User: The target is a MarR family transcriptional regulator: MANVMSPIVAERIWALPLSGSAVKFLQYLVSRSDFGGTLPVRQKDMAAEYGVTPQAISGLMAPLCDLNIVLRPRSEERNGNSYRLHPLAAKYESPEAMEAAFRASLARIQAGDLPNLKLPTYHQAPPAPTGRPKLQVA

The starting design is an 82-residue minibinder: SERYRRLLAELFEAEDPEEVFEELMELSEEIKDPYLRAYLRFVPYFIILVKATGDEAQREFAEELAESFLEKLEEEEEEEEQ

Predicted complex (target, then binder):
């Protein structure tokens, strides 16, 4: 029913070293993806729909691939349209589906079957205002 | 939420995290909002992965993500108090 956005994208995309153009393109990719991160749109069709050249699509993909937010196909030797969103960055149909997919993905990362996201967080990340009362209590 | 926060800190430091992890998962079942519950149940798994790989940059990211969701949990608990 309702889409459930990845918590990494929903809460922390702004803290990643991505330009505004890269973030806008990621929104486009999430919008066009199936649940779980599959991208059924061919790269040249993305170019046409997004209103740019195919070379520009490659340029927009590159920073997302550098962080493993978008996964490159391992089959470069093929006709090669198997980019997908990392399961930890994908959307899901329910919180339960997301939890199951995330649990499986973390196991695959630990086993070496799926590359981990590259999520550097440096002093540049603007934190939430520090004056929020966190219950001085106890 | 304060108990959840303490357990997350213990999970980061534990040499044997299994008991702390299970307590976190049990505590998270008390969260009413299914979206917040799913997000907070993800954090302990991510911490286990960070400890296994030793990736300190991922640890900072996990802590910041957890803090964001704990703030939402604290707001939910305050509303229930009234």
């Amino acid at each position: 029913m309702a889409n459930v956005m990845s918590p990494i994208v929903a809460e922390r995309i702004w803290a990643l070293p991505l330009s505004g153009s890269a973030v806008k393109f990621l929104q486009y990719l999430v919008s066009r993806s199936d649940f779980g991160g599959t991208l059924p749109v061919r790269q040249k069709d993305m170019a046409a729909e997004y209103g740019v050249t195919p070379q520009a699509i490659s340029g927009l993909m590159a920073p997302l691939c550098d962080l493993n937010i978008v996964l490159r196909p391992r089959s470069e030797e093929r006709n090669g349209n198997s980019y997908r969103l990392h399961p930890l960055a994908a959307k899901y149909e329910s919180p339960e589906a997301m939890e199951a997919a995330f649990r499986a993905s973390l196991a695959r990362i630990q086993a070496g079957d799926l590359p981990n996201l590259k999520l550097p967080t440096y002093h540049q990340a603007p934190p939430a205002p520090t004056g929020r009362p966190k219950l001085q209590v106890a | 939420s304060e108990r959840y926060r303490r357990l997350l800190a213990e999970l980061f430091e534990a040499e044997d995290p299994e008991e702390v992890f299970e307590e976190l998962m049990e505590l998270s079942e008390e969260i009413k909002d299914p979206y917040l519950r799913a997000y907070l149940r993800f954090v302990p798994y991510f911490i286990i992965l960070v400890k296994a790989t030793g990736d300190e940059a991922q640890r900072e990211f996990a802590e910041e993500l957890a803090e964001s969701f704990l703030e939402k949990l604290e707001e939910e608990e305050e509303e229930e108090e009234q």

Where does it sit on the target?

Advisor: Binder helices 3 and 4 cover a hydrophobic patch that includes target P7, I8, F102, L106 and L119, bordered by the target's charged E11, R12, E99 and R103. All structures and outcomes here are computed, and none is confirmed by experiment.

User: Call the best design so far the parent, and make each binder mutant from it. What does E64I/L65I do?

Advisor: Predicted affinity is lower, so the starting design remains the parent. On helix 4, E64 only grazes target R12 and L65 rests against it; in the mutant, both isoleucines contact it. Removing an acid near an arginine may hurt, as may placing two beta-branched residues in a helix, but these effects cannot be separated.

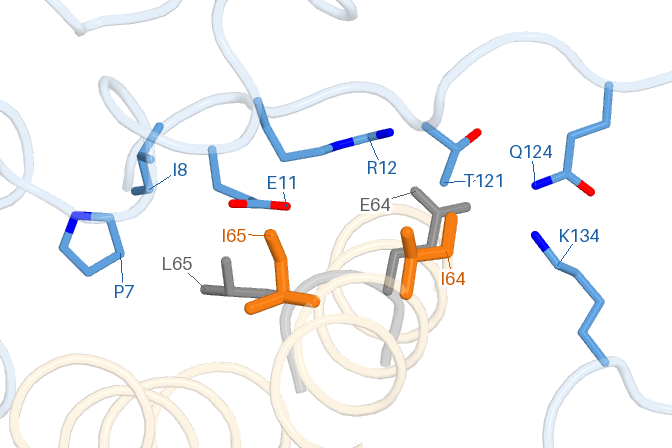
E64I/L65I near target E11 and R12, with old side chains gray, new ones orange and target residues blue. In every panel, a dashed line is a polar contact in that particular model; only those that persist from model to model count as bonds in the text.

User: What about F69L/E78Y?

Advisor: This mutant has higher predicted affinity and becomes the parent. On helix 4, L69 keeps the phenylalanine's contact with target E11 but not with P7, while position 78 has no lasting contact either way. Elsewhere, binder Y39, A57 and E64 gain packing against target M5, P120 and R12, respectively. The smaller leucine may let its neighbors settle, though neither substitution is tested alone.

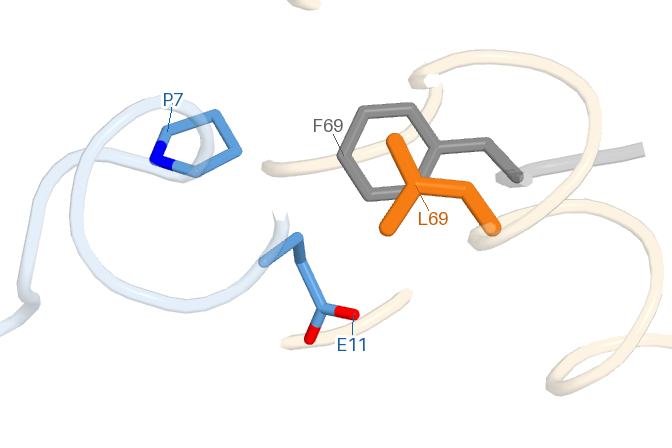
F69L beside target P7 and E11.

User: And F42W, on helix 3?

Advisor: It lowers predicted affinity and is dropped. Tryptophan meets the same target residues as phenylalanine, P7, I8 and F102, but the binder shifts. Its Y39 loses a hydrogen bond to the target M5 backbone, along with packing on M5 and M98. The larger ring probably fits only by displacing its surroundings.

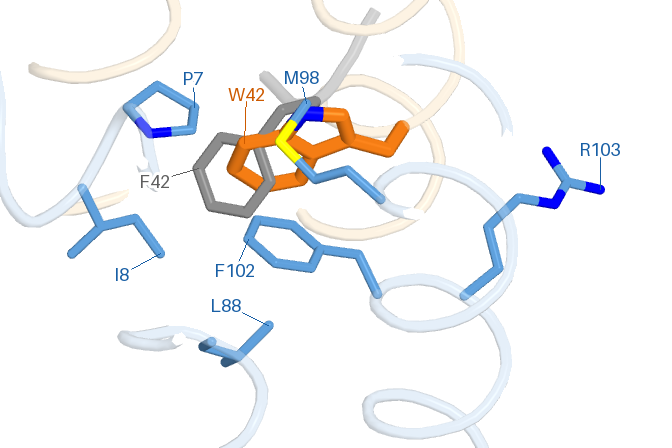
F42W among target P7, I8 and F102.

User: How does F42M/F61L fare?

Advisor: Predicted affinity is lower, and the parent stays. M42 retains target P7 and F102 and trades I8 for M98. On helix 4, F61 spans target I8, R12, L16 and L119, whereas leucine reaches only L119. The binder also shifts, again taking its Y39 off target M5 and M98. Losing the broad ring at 61 is a plausible cause.

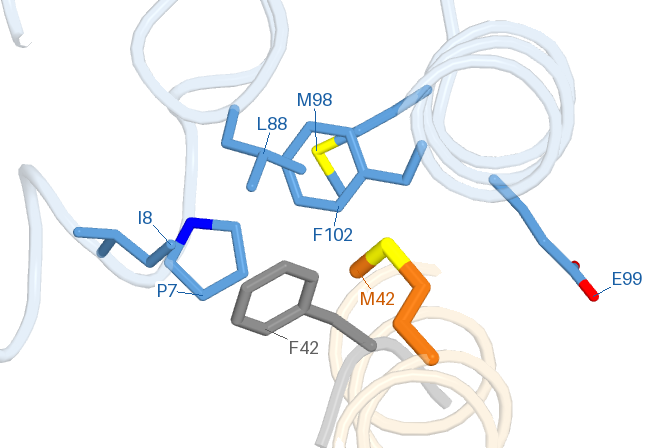
F42M with target P7, I8, M98 and F102.

User: What if F42M comes with a different partner, as F42M/F46L?

Advisor: Predicted affinity is higher, and both substitutions carry forward. M42 gives up target I8 and lies against P7, M98, E99 and F102. One helical turn along, position 46 switches from target L119 to I8. The two nonaromatic side chains may share this hydrophobic surface more comfortably than two rings. The result also points toward F61L as the previous mutant's liability, without showing that F42M helps alone.

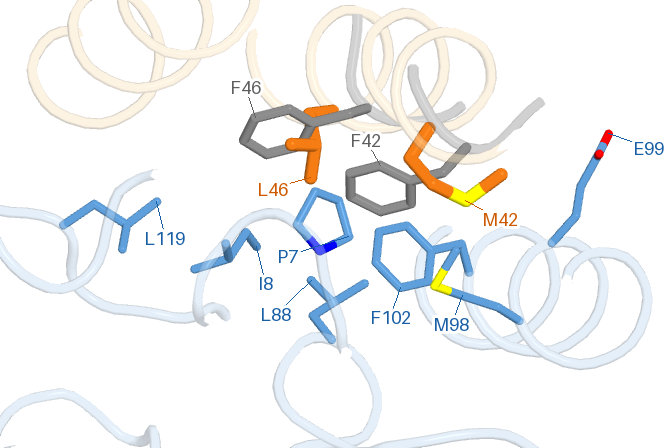
F42M/F46L amid target P7, I8, M98, F102 and L119.

User: What happens with A52D/L65H?

Advisor: Predicted affinity is far lower, so neither is kept. In the parent, A52 on helix 3 touches target Q110, and L65 lies across target P7, E11 and R12. The mutant cannot be placed reliably, leaving its contacts unknown. A charged or polar group may be costly to bury at either spot.

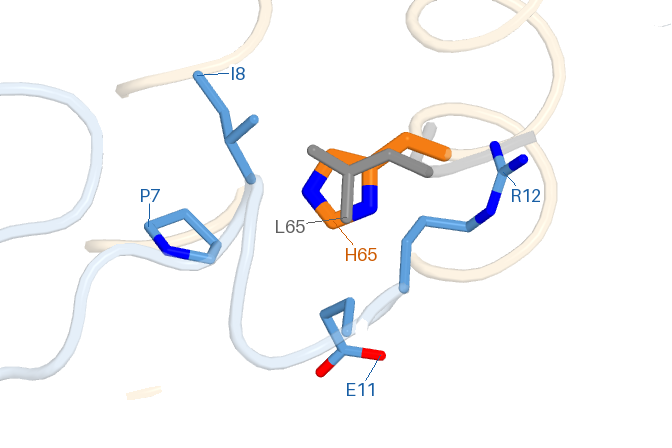
L65H with target P7, I8, E11 and R12.

User: And Q58R/F61G?

Advisor: The pair gives much lower predicted affinity and is discarded. On helix 4, Q58 hydrogen-bonds to target N116 and touches L119; arginine instead bonds to the target L117 backbone and touches K118. Glycine at 61 keeps none of the ring's contacts. The vacated hydrophobic space, together with glycine's tendency to loosen helices, probably outweighs anything the arginine offers.

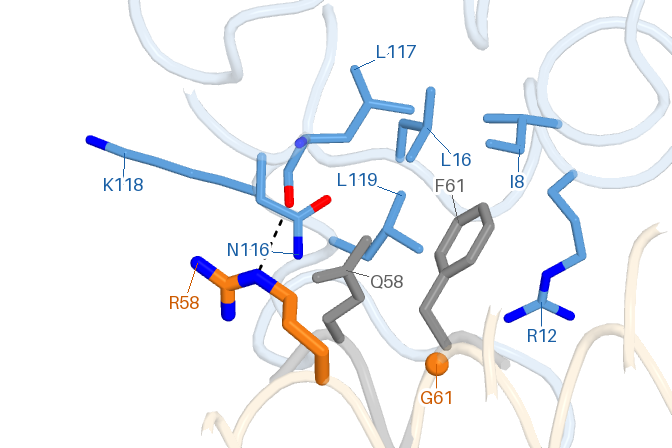
Q58R/F61G near target I8, R12, L16 and N116 through L119.

User: What does M42R/Y45D do on helix 3?

Advisor: Predicted affinity is lower, leaving the parent in place. R42 keeps methionine's packing and adds a salt bridge to target E99, but also approaches the positive target R103. Y45 packs and hydrogen-bonds with target E99 and R103, while aspartate pairs with R103 and touches L106. Binder R41 also ends up near target R103, so repulsion and the lost ring may outweigh the new salt bridges.

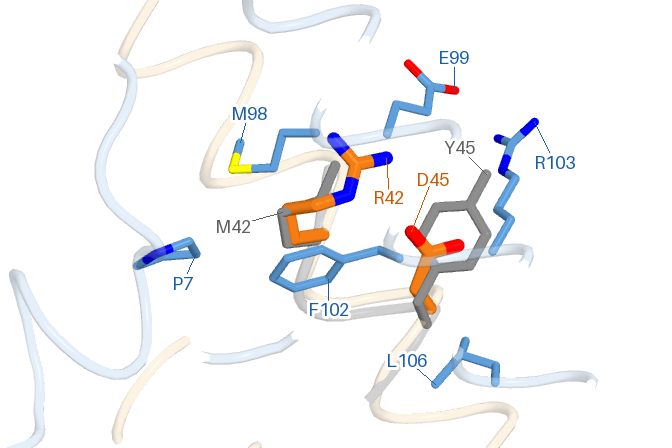
M42R/Y45D facing target E99, F102, R103 and L106.

User: How about L69R/E71D?

Advisor: It is not kept, as predicted affinity is far lower. R69 turns leucine's packing on target E11 into a salt bridge, but the shorter D71 loses glutamate's bridge to target K134. Binder Y39, I48 and F61 also lose contact with target M5, L106 and L16, respectively. One new charge pair apparently cannot make up for these scattered losses.

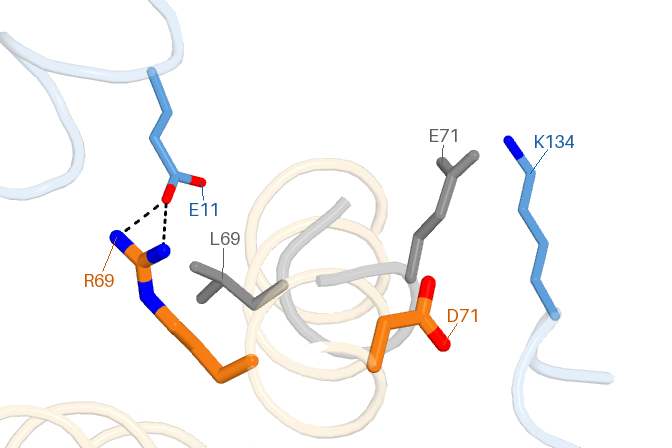
L69R/E71D with target E11 and K134.

User: And L65G/E71A?

Advisor: Predicted affinity is much lower here too, and the parent stands. The substitutions remove the leucine covering target P7, E11 and R12 and the acid paired with target K134. No dependable arrangement emerges, so new contacts cannot be read. Along with the earlier isoleucine and histidine mutants, this suggests that L65 matters, although each carries a second substitution.

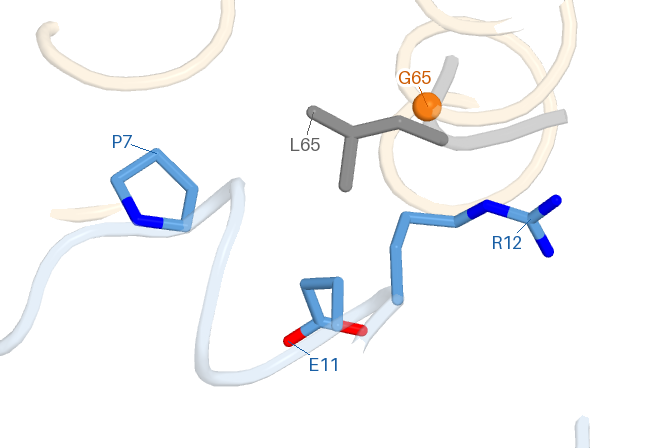
L65G beside target P7, E11 and R12.

User: What comes of Y39R/D55W?

Advisor: The mutant has lower predicted affinity and is set aside. On helix 3, Y39 bonds to the target M5 backbone and contacts M5, P7, A10, E11 and M98. Arginine keeps target P7 and forms a salt bridge with E11. In the binder's loop, D55 only brushes target N116, while tryptophan leans on L117 and K118. Either the charge at 39 or the bulk at 55 could be responsible.

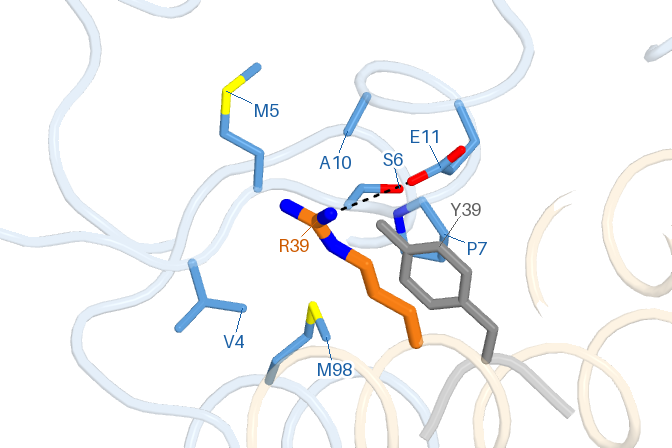
Y39R near target M5, P7, E11 and M98.

User: What does L49Q do by itself?

Advisor: It lowers predicted affinity, so leucine stays. L49, on helix 3, contacts target L106, I109 and N116. Glutamine keeps L106 and hydrogen-bonds to N116 but lets go of I109, and binder L46 and I48 lose target I8 and L106, respectively. This part of the target seems to value nonpolar packing above an added hydrogen bond.

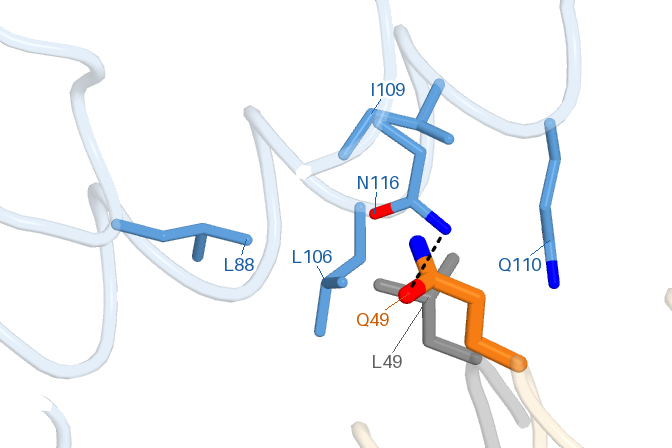
L49Q among target L106, I109 and N116.

User: And Y39M/E60H?

Advisor: Predicted affinity is higher, making this the new parent. Of the tyrosine's partners, M39 retains only target P7. On helix 4, H60 still rests on target T121 but lacks glutamate's hydrogen bond to it. These contacts do not explain the gain, and neither substitution can be credited alone.

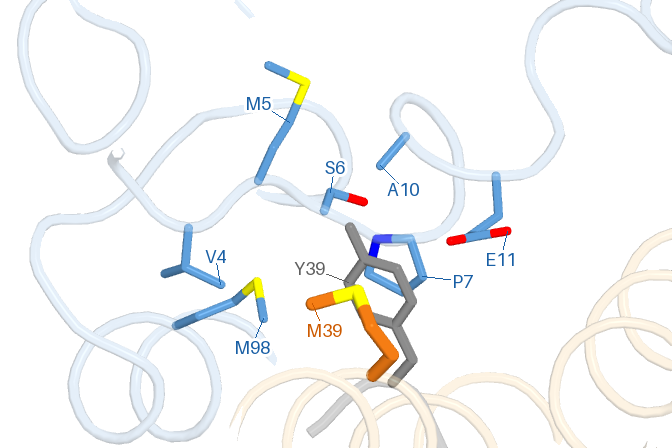
Y39M near target M5, P7, E11 and M98.

User: How does Y45F/F61T compare?

Advisor: Its predicted affinity is far lower, and it is dropped. Without the hydroxyl, position 45 loses its hydrogen bonds to target E99 and R103 and keeps packing only on F102 and R103. T61 holds target L119 but misses I8, R12 and L16, and binder E64 loses its salt bridge to target R12. Both substitutions may contribute.

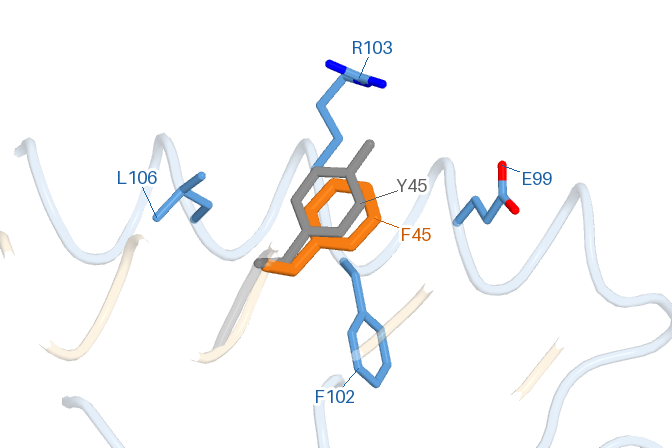
Y45F facing target E99, F102, R103 and L106.

User: What about E15H/H60N?

Advisor: Predicted affinity is essentially unchanged, so the parent is retained. Position 15, in a binder loop, makes no persistent target contact with either side chain. N60 only skims target T121 and Q124, where histidine packs against T121, which suggests that this packing contributes little.

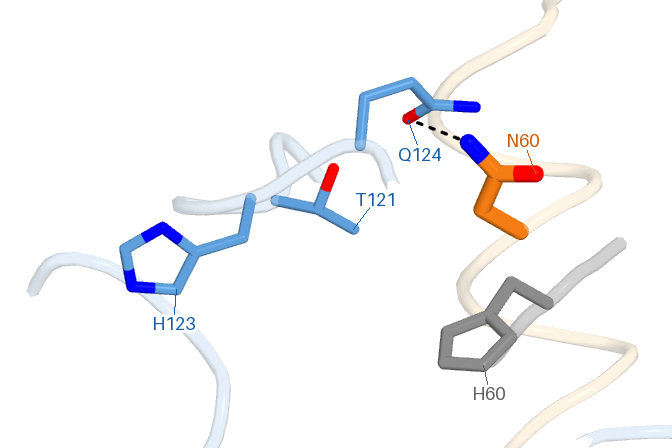
H60N beside target T121, H123 and Q124.

User: And Q58F?

Advisor: This substitution gives higher predicted affinity and joins the parent. Phenylalanine replaces the hydrogen bond to target N116 with packing and stays against L119. Elsewhere, binder E63 gains target L135, while binder Y45 loses target L106. The gain belongs to this one substitution, probably because a ring covers the target loop better than an amide does.

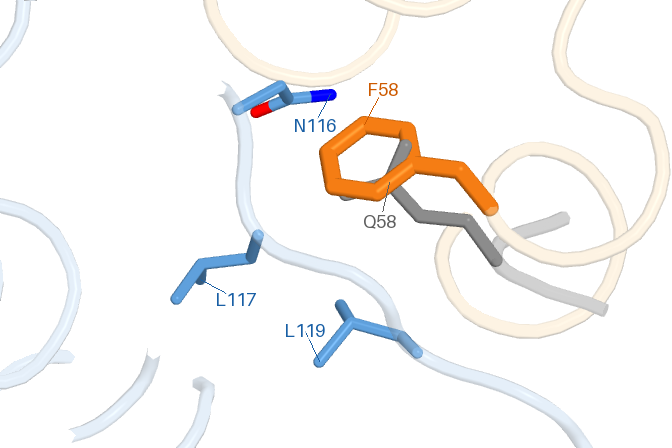
Q58F against target N116, L117 and L119.

User: What does Y45H/L46R do?

Advisor: Predicted affinity is far lower, and neither carries forward. The binder docks differently, with H45 bonding to the target P95 backbone in place of tyrosine's bonds to E99 and R103. Position 46 leaves target I8 and F102 for P7 and a salt bridge with E11. A charge may be poorly tolerated in leucine's hydrophobic seat, though the lost tyrosine could matter too.

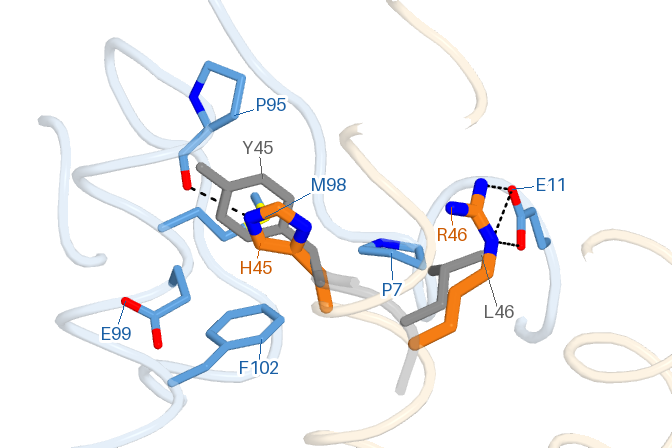
Y45H/L46R near target P7, E11, P95 and F102, with the old binder overlaid on the new placement.

User: Which design is best overall?

Advisor: It carries Y39M/F42M/F46L/Q58F/E60H/F69L/E78Y, with a confidently modelled interface and far higher predicted affinity than the start. Its sequence is: SERYRRLLAELFEAEDPEEVFEELMELSEEIKDPYLRAMLRMVPYLIILVKATGDEAFRHFAEELAESLLEKLEEEEYEEEQ

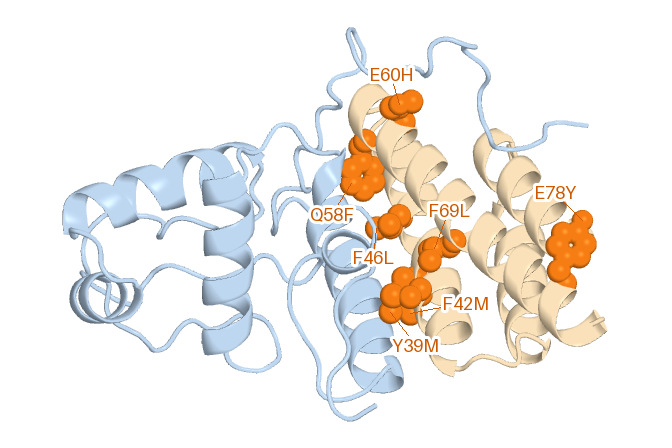
The whole final complex, with the target pale blue, the binder pale orange and side chains that differ from the start as orange spheres.

User: What does this target want from a binder?

Advisor: The predictions favor a hydrophobic face across binder helices 3 and 4. On helix 3, that means flexible M42 and aliphatic L46 over target P7, I8 and F102, and nonpolar L49 against target L106 and I109. Binder Y45 supplies both a ring and a hydroxyl for target E99 and R103. On helix 4, they favor aromatic F58 on target N116 and L119, aromatic F61 spanning target I8, R12, L16 and L119, and leucine at 65 against target P7 and R12.

Around that core, binder M39 and L69 provide modest packing, binder E64 and K72 pair with target R12 and E11, and position 60 accepts histidine or asparagine.

The predictions disfavor tryptophan at 42, glutamine at 49, smaller residues at 61, replacing Y45 or L65, and adding charge to the core, even where it makes a salt bridge. Only F42W, L49Q and Q58F are tested alone, so the other preferences are inferred from paired substitutions and modelled contacts.